# Mutating a minibinder against a bacterial VOC domain protein

The starting design was a helical minibinder of 90 residues that could not be placed with confidence on its target, a bacterial VOC domain-containing protein. All structures and binding effects described here were predicted by computation, not measured by experiment.

Target sequence: MKINFKRIDHIQICIPENKEDEAKRFYIDTLGLREIPKPDYLKVNGGFWLEIADIQLHIGVEKDVAVSKRHPAFEIDQLLAVKEYLISKRISIKEDKPIPGFERFSLYDPFGNRIELLERMTK

Starting binder sequence: GLSVKEKAYKYAKAFVDMKKKGEPKEGSEEYFKAKRLAMSALFAAQQEAGEDEELFKRINKMMNLIMDDDDLNEEVLEYLEKELDEVFGQ

Modelled complex:
């Protein structure tokens, strides 16, 4: 059998308990993402859902957020200007090793979650 | 308890020392806990840097080096050890 993967539907990033307001200041106010409705029966679990490009980003809640290499990567435009903007907001930045055909860097959210941003340099 | 700066020194120094010894092994639970403590303590110290741009940047660099621990050779570990002493030591 060959699995026909169609698209990424969503990604989840977890935050500590009782940190939703701080997470919204980062993901909505700083990153500019739009909040989307979460089904009522899931609201008891805490967290909130966002739209990012053509997929969803689910902010989940867990007791302790693990620091690791694990991270999503999102393609964006105007990478250098975005990097300067994030630095101006005092967001922690990590310079990543280059990938042929791309420029990239990572950021850390307020809880230490790593997120990579990259831009294709074919034009 | 320990201040934010004292925790940053304690946990980041412990991680550097662990890497220099090669124990606990990478991939062990003890290794991941030490890395998490070091990163969390440095992150807290970075947030406390306030308007001190130089301090913010110095802590940021140490965090980035520790995050990419696959690239931590002896030269980088020596750099981290000296930088931790200069930034957080007394």
């Amino acid at each position: 059998m060959k699995i026909n993967f169609k698209r990424i539907d969503h990604i989840q990033i977890c935050i500590p308990e009782n940190k939703e307001d701080e997470a919204k200041r980062f993901y909505i106010d700083t990153l500019g993402l739009r909040e989307i409705p979460k089904p009522d029966y899931l609201k008891v679990n805490g967290g909130f859902w966002l739209e990012i490009a053509d997929i969803q980003l689910h902010i989940g809640v867990e007791k302790d957020v693990a620091v690791s290499k694990r991270h999503p990567a999102f393609e964006i435009d105007q990478l250098l200007a975005v990097k300067e903007y994030l630095i101006s907001k005092r967001i922690s930045i990590k310079e990543d090793k280059p990938i042929p055909g791309f420029e990239r860097f990572s950021l850390y959210d307020p809880f230490g979650n790593r997120i990579e941003l990259l831009e294709r340099m074919t034009k | 308890g320990l201040s934010v700066k004292e925790k940053a020194y304690k946990y980041a120094k412990a991680f550097v020392d662990m890497k220099k010894k090669g124990e606990p092994k990478e991939g062990s639970e003890e290794y991941f806990k030490a890395k998490r403590l070091a990163m969390s303590a440095l992150f807290a110290a970075q947030q406390e840097a306030g308007e001190d741009e130089e301090l913010f940047k110095r802590i940021n660099k140490m965090m980035n080096l520790i995050m990419d621990d696959d690239d931590l050779n002896e030269e980088v570990l020596e750099y981290l050890e000296k930088e931790l002493d200069e930034v957080f030591g007394q």

Each mutant was made from, and compared with, the best design so far, called the template. All mutations were in the binder.

## 1. Q46L

With Q46L, in helix 2, predicted affinity rose sharply. The binder now adopted a well-defined position, with Leu46 against target Arg90 and Ser92. Leucine probably suited the hydrocarbon portion of the arginine side chain better than polar glutamine did. This mutant became the template.

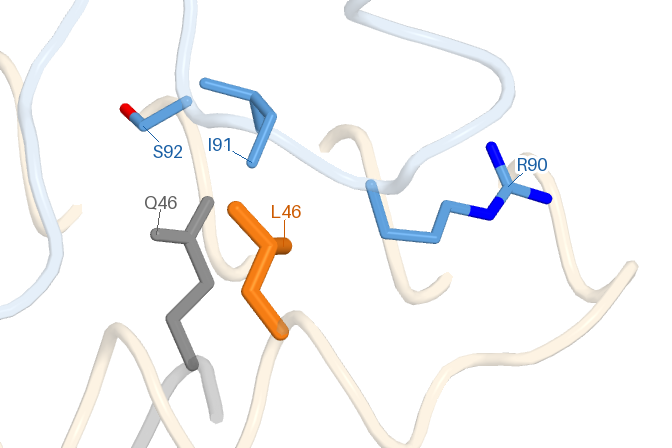
Q46L beside target Arg90, Ile91 and Ser92, with the old side chain gray, the new one orange and target residues blue. These views use one predicted model apiece and draw its polar contacts as dashes; the text counts only contacts that most of the models share.

## 2. Q47D

The neighboring mutation Q47D caused a large predicted loss. Gln47 had hydrogen-bonded to the backbone of target Lys89 and Arg90, whereas the mutant had no reliable placement. Aspartate is shorter and lacks an amide donor, so it probably could not replace those bonds.

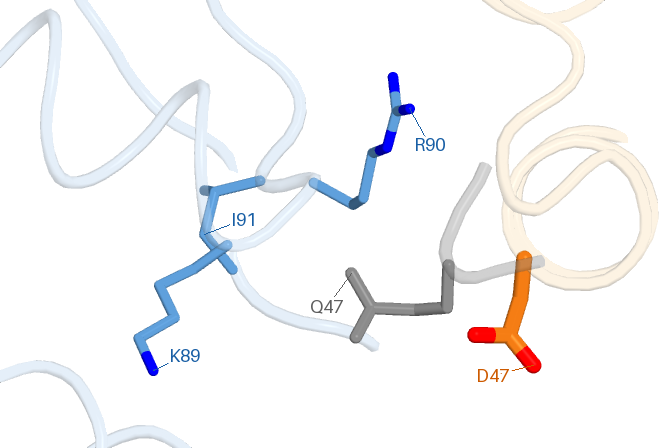
Q47D near target Lys89, Arg90 and Ile91.

## 3. M67L

The helix 3 mutant M67L was predicted to bind far more weakly. Met67 had rested against target Tyr108, and with leucine the binder's position became uncertain. Both residues are hydrophobic, which suggested that methionine's reach and flexibility mattered.

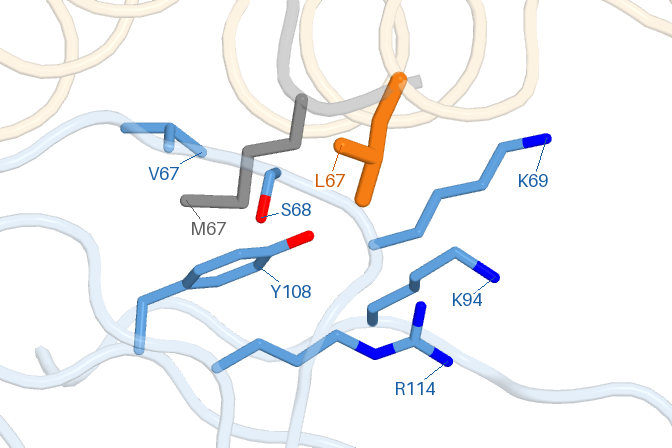
M67L among target residues including Val67, Lys94 and Tyr108.

## 4. F56Y

F56Y, in helix 3, gave a predicted gain. Phe56 had contacted target Ile87, Arg90 and Ile91. Tyrosine stayed against Ile87 and Arg90 and formed a hydrogen bond to the Ile91 backbone, so its hydroxyl apparently added a polar anchor to a ring that already fitted. F56Y joined Q46L in the template.

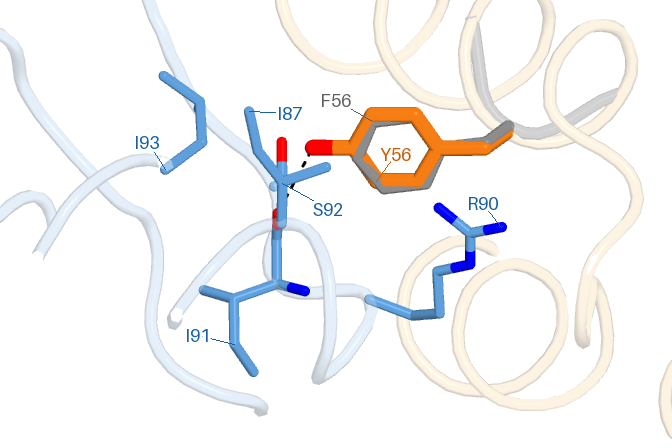
F56Y with target Ile87 and Arg90 through Ile93.

## 5. D52L

Predicted affinity was lower with D52L, in the loop before helix 3. Aspartate and leucine each only grazed target Arg90, so the contacts did not explain the loss.

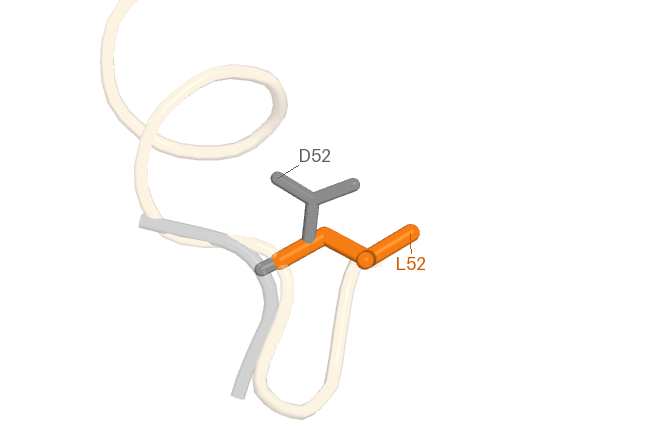
D52L, with no target residue close enough to be drawn.

## 6. S40L

S40L, in helix 2, ranked far worse. Ser40 had hydrogen-bonded to the backbone of target Pro110, while leucine merely brushed Pro110 and Phe111. Binder Met39 also lost its contact with target Tyr108, and binder Phe43 its contact with target Ile91. The larger side chain, lacking a hydroxyl, may have disturbed the seating of the helix.

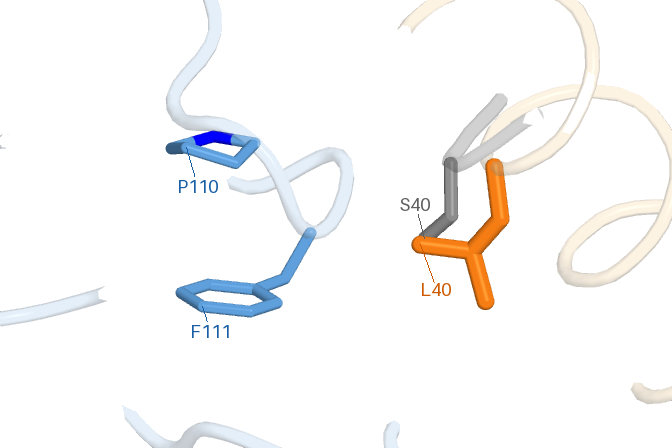
S40L beside target Pro110 and Phe111.

## 7. K35N and F43V

Combining K35N and F43V in helix 2 made predicted affinity fall steeply. Lys35 had lain against target Val67, which asparagine scarcely reached. Phe43 had covered target Ile91, Asp109 and Pro110, but valine retained only Pro110, and binder Ser40 lost its hydrogen bond. Shorter side chains probably left this surface poorly covered, although the cost could not be assigned to either mutation.

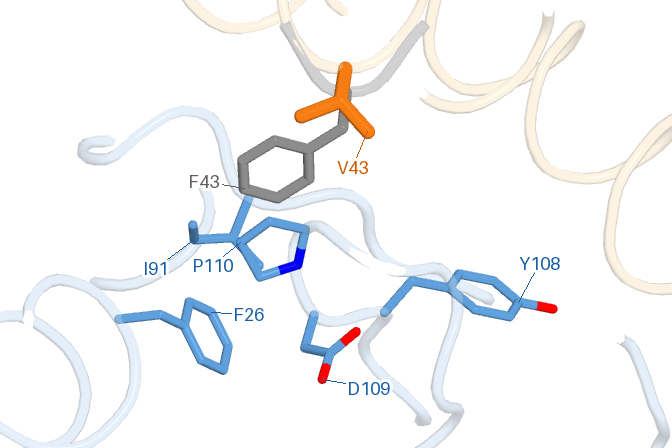
F43V among target residues including Phe26, Ile91, Asp109 and Pro110.

## 8. M39L and Y56F

M39L in helix 2, paired with the reversion Y56F, produced a large predicted loss. Leu39 gave up methionine's contact with target Tyr108 and only skimmed target Val67. Phe56 lacked the hydrogen bond to target Ile91, and a new contact between binder Met67 and target Gly112 did not compensate. The reversion undid a more moderate gain, so M39L probably added a cost of its own.

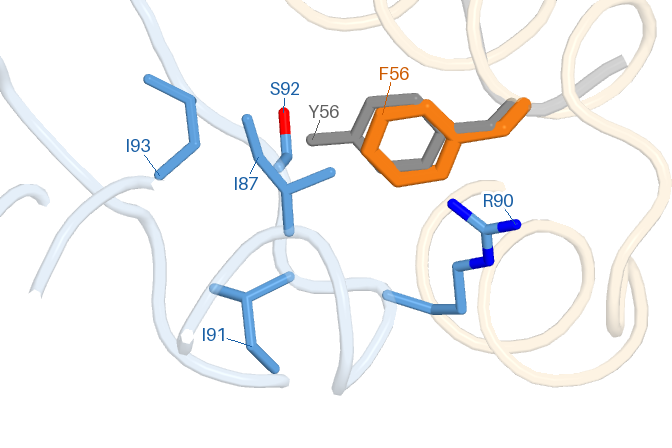
Y56F with target Ile87 and Arg90 through Ile93.

## 9. M63R

Predicted affinity was far lower with M63R, in helix 3. Met63 had sat against target Ser92, but the arginine mutant could not be positioned with confidence. A long, charged side chain may have been difficult to accommodate in methionine's space.

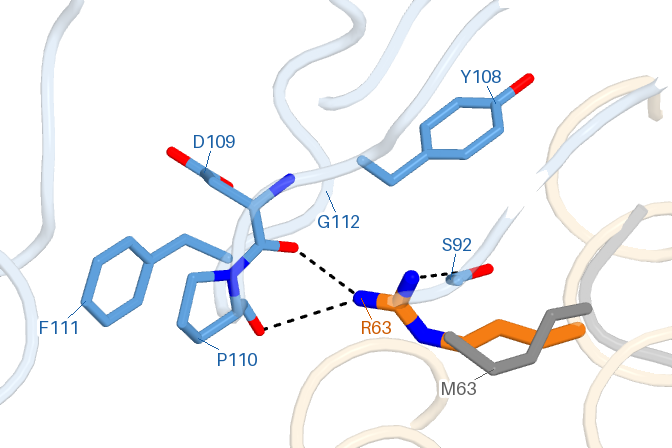
M63R near target Ser92 and Tyr108 through Gly112.

## 10. Q47Y and M63Y

The mutant carrying Q47Y and M63Y ranked much worse. Tyr47 exchanged glutamine's hydrogen bond to the target Lys89 backbone for a glancing contact with Arg90. Tyr63 kept target Ser92 and reached Tyr108, while binder Met67 gained target Gly112. However, binder Met39 lost target Tyr108, and binder Arg36 lost target Pro16 and Val67. Either bulky ring, or both, may have upset the fit of helix 2.

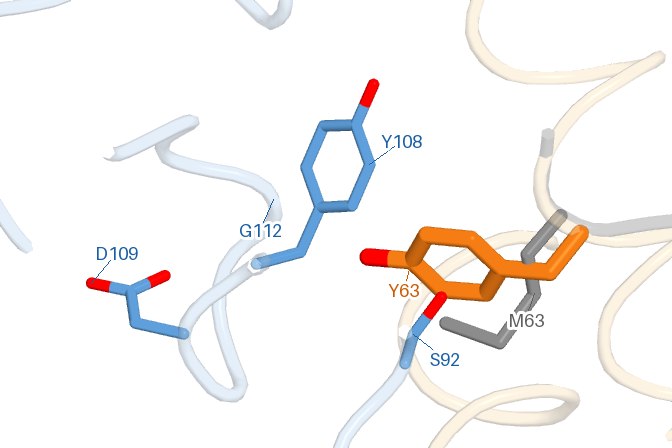
M63Y near target Ser92, Tyr108, Asp109 and Gly112.

## 11. N60E

The N60E mutant, altered in helix 3, was predicted to bind much more weakly. Glutamate preserved asparagine's hydrogen bonds to target Ser92 and the Ile93 backbone, but the binder shifted. Binder Phe32 left target Ala66, and binder Lys35 left target Val67 and approached the like-charged Lys69. Binder Met39 and Phe43 found new contacts, yet the longer side chain seemed to keep its bonds at the expense of the wider fit.

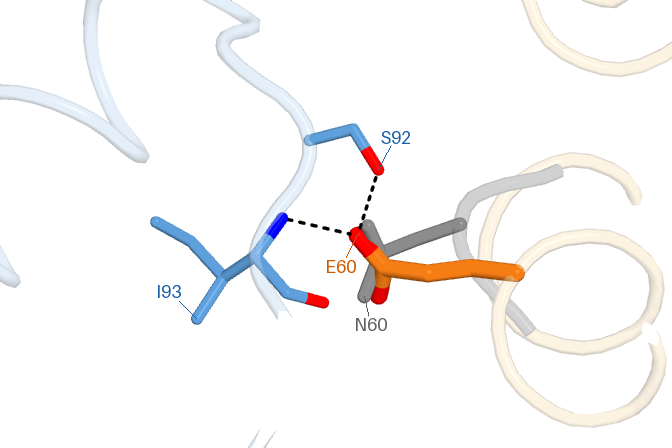
N60E beside target Ser92 and Ile93.

## 12. Y56W

Y56W lowered predicted affinity. Tryptophan retained tyrosine's contacts with target Ile87 and Arg90 and its bond to the Ile91 backbone, and also reached Ile93. However, the salt bridge between binder Glu53 and target Arg90 disappeared, perhaps the price of fitting a larger ring. Tyr56 stayed.

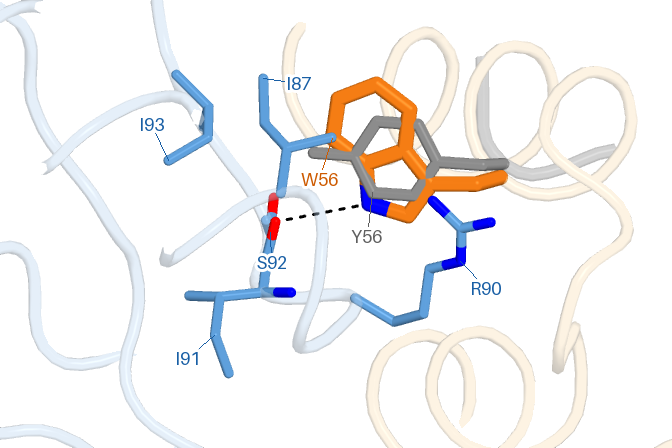
Y56W with target Ile87 and Arg90 through Ile93.

## 13. N64D

A large predicted loss followed N64D, in helix 3. Asn64 had hydrogen-bonded to the backbone of target Ile93 and leaned on Lys94; aspartate instead formed a salt bridge with Lys94. Unlike a carboxylate, an amide can donate to a backbone carbonyl, and that bond was apparently worth more than the charge pair.

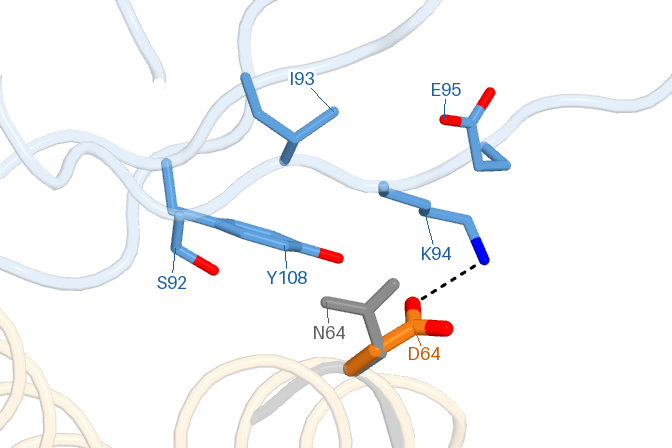
N64D near target Ser92 through Glu95 and Tyr108.

## 14. E29K and F32Q

With E29K and F32Q, early in helix 2, the design was predicted to bind more tightly. Glu29 had been close to the like-charged target Asp64, whereas Lys29 formed a salt bridge with it. Gln32 replaced phenylalanine's contact on target Ala66 with a hydrogen bond to the target Val67 backbone. Either change could have supplied the gain, and both entered the template.

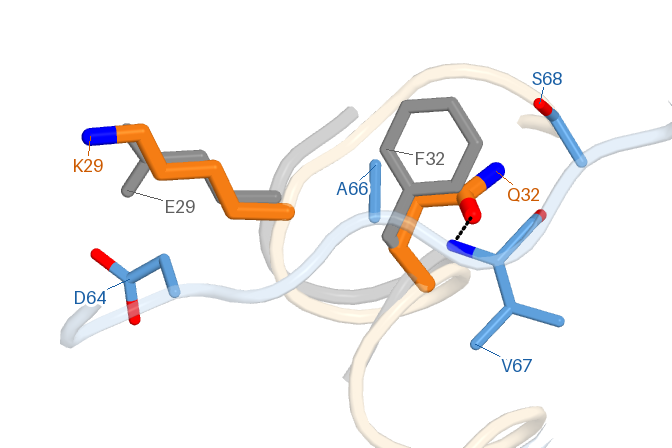
E29K and F32Q near target Asp64, Ala66, Val67 and Ser68.

## 15. Q32F and N60E

Predicted affinity fell sharply when the reversion Q32F was combined with N60E. Phe32 lost glutamine's bond to target Val67 and found no lasting contact. Glu60 again kept its hydrogen bonds while the binder shifted, bringing binder Lys35 near target Lys69 and taking binder Arg36 off target Pro16 and Val65. The resemblance to mutant 11 implicated N60E, but left the share of Q32F unknown.

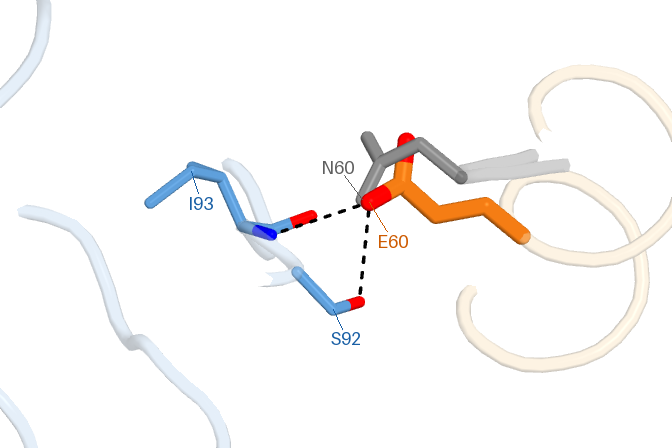
N60E in the double mutant, beside target Ser92 and Ile93.

## 16. N64D

On the updated template, N64D again ranked far worse. A salt bridge to target Lys94 once more replaced asparagine's packing there and its bond to the Ile93 backbone. The preference for the amide thus persisted after the changes in helix 2.

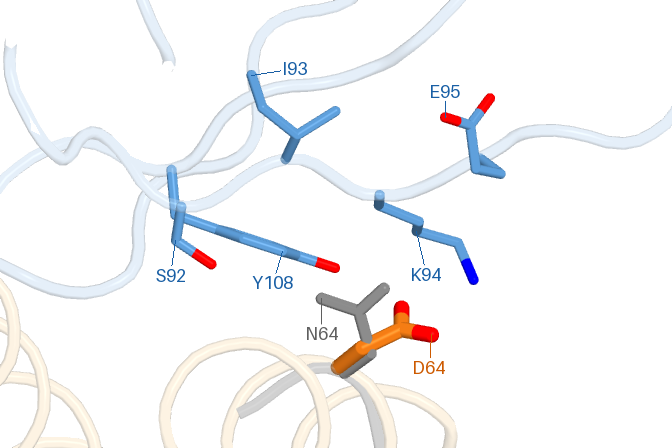
N64D among target residues including Ile93 and Lys94.

## 17. K35I and N60W

K35I and N60W together brought a large predicted loss. Lys35 had contacted target Val67, and Asn60 had hydrogen-bonded to target Ser92 and the Ile93 backbone; the mutant had no dependable binding position. Tryptophan may have been too bulky for this polar site, although neither mutation was tested alone.

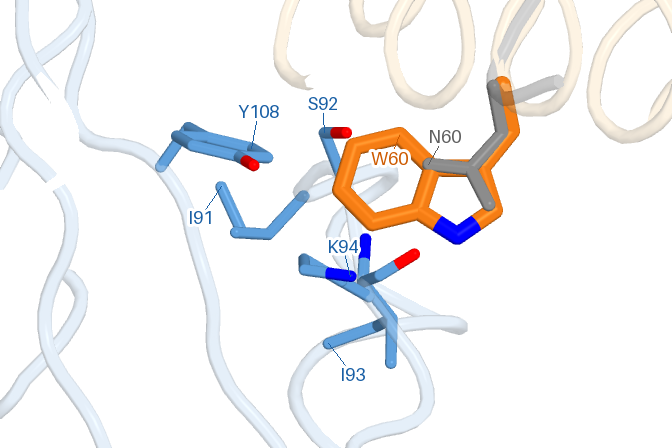
N60W laid onto the template's pose, near target Ile91 through Lys94 and Tyr108.

## 18. E51G

The loop mutation E51G left predicted affinity essentially unchanged. Glutamate and glycine both made only marginal contact with target Arg90, consistent with a position that contributed little. The template kept Glu51.

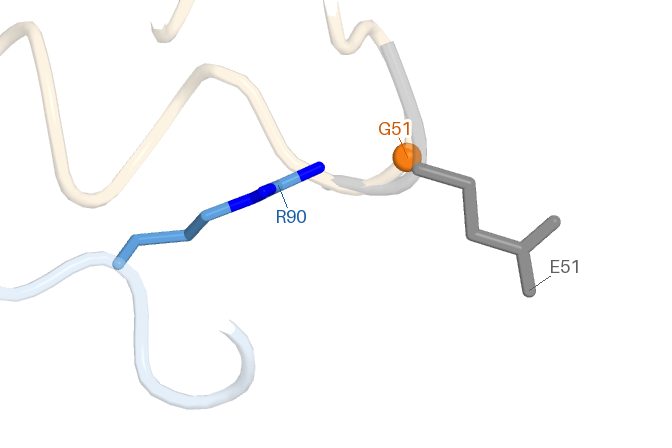
E51G near target Arg90.

## 19. M39D

The M39D mutant was predicted to bind far more weakly. Aspartate lost methionine's contact with target Tyr108 and hardly reached target Val67. Binder Arg36 came away from target Pro16, Val65 and Val67, although binder Asn64 gained a hydrogen bond to target Ser92. As with leucine in mutant 8, a shorter side chain appeared unable to reach the tyrosine ring.

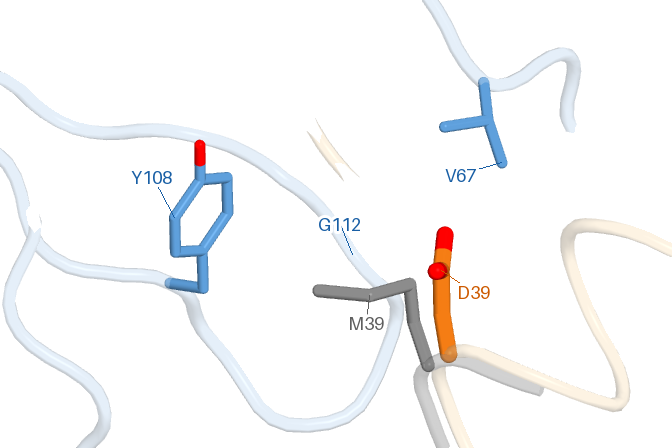
M39D near target Val67, Tyr108 and Gly112.

## The best design

Mutant 14, carrying E29K, F32Q, Q46L and F56Y, was the best overall. It ranked far better than the starting design and had a confidently predicted interface.

Final binder sequence: GLSVKEKAYKYAKAFVDMKKKGEPKEGSKEYQKAKRLAMSALFAALQEAGEDEELYKRINKMMNLIMDDDDLNEEVLEYLEKELDEVFGQ

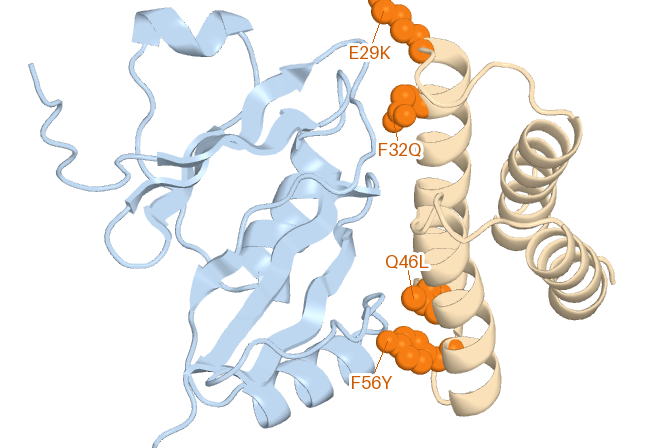
The whole final complex, with the target pale blue, the binder pale orange and the side chains that differ from the start as orange spheres.

## What this target wants from a binder

The predictions favored a binder whose helices 2 and 3 combined nonpolar packing with hydrogen bonds to the target backbone. Along target Lys89 to Lys94, they favored leucine at binder position 46, tyrosine at 56, and neutral amides of suitable length at Gln47, Asn60 and Asn64. Binder Glu53 added a salt bridge to target Arg90.

Around target Ser92 and Tyr108 to Pro110, the preferred binder residues were flexible methionines at 39, 63 and 67 and a small, hydrogen-bonding serine at 40. The broad ring of binder Phe43 also covered this patch, though it was changed only in a double mutant. At the target loop from Asp64 to Val67, binder Lys29 and Gln32 were favored as a pair, with binder Lys35 and Arg36 supplying packing.

The predictions argued against acidic residues at binder positions 39, 47, 60 and 64, leucine at 40, 52 or 67, arginine at 63 and tryptophan at 56. A new contact or salt bridge was generally not favored when it cost a backbone hydrogen bond or disturbed the fit elsewhere.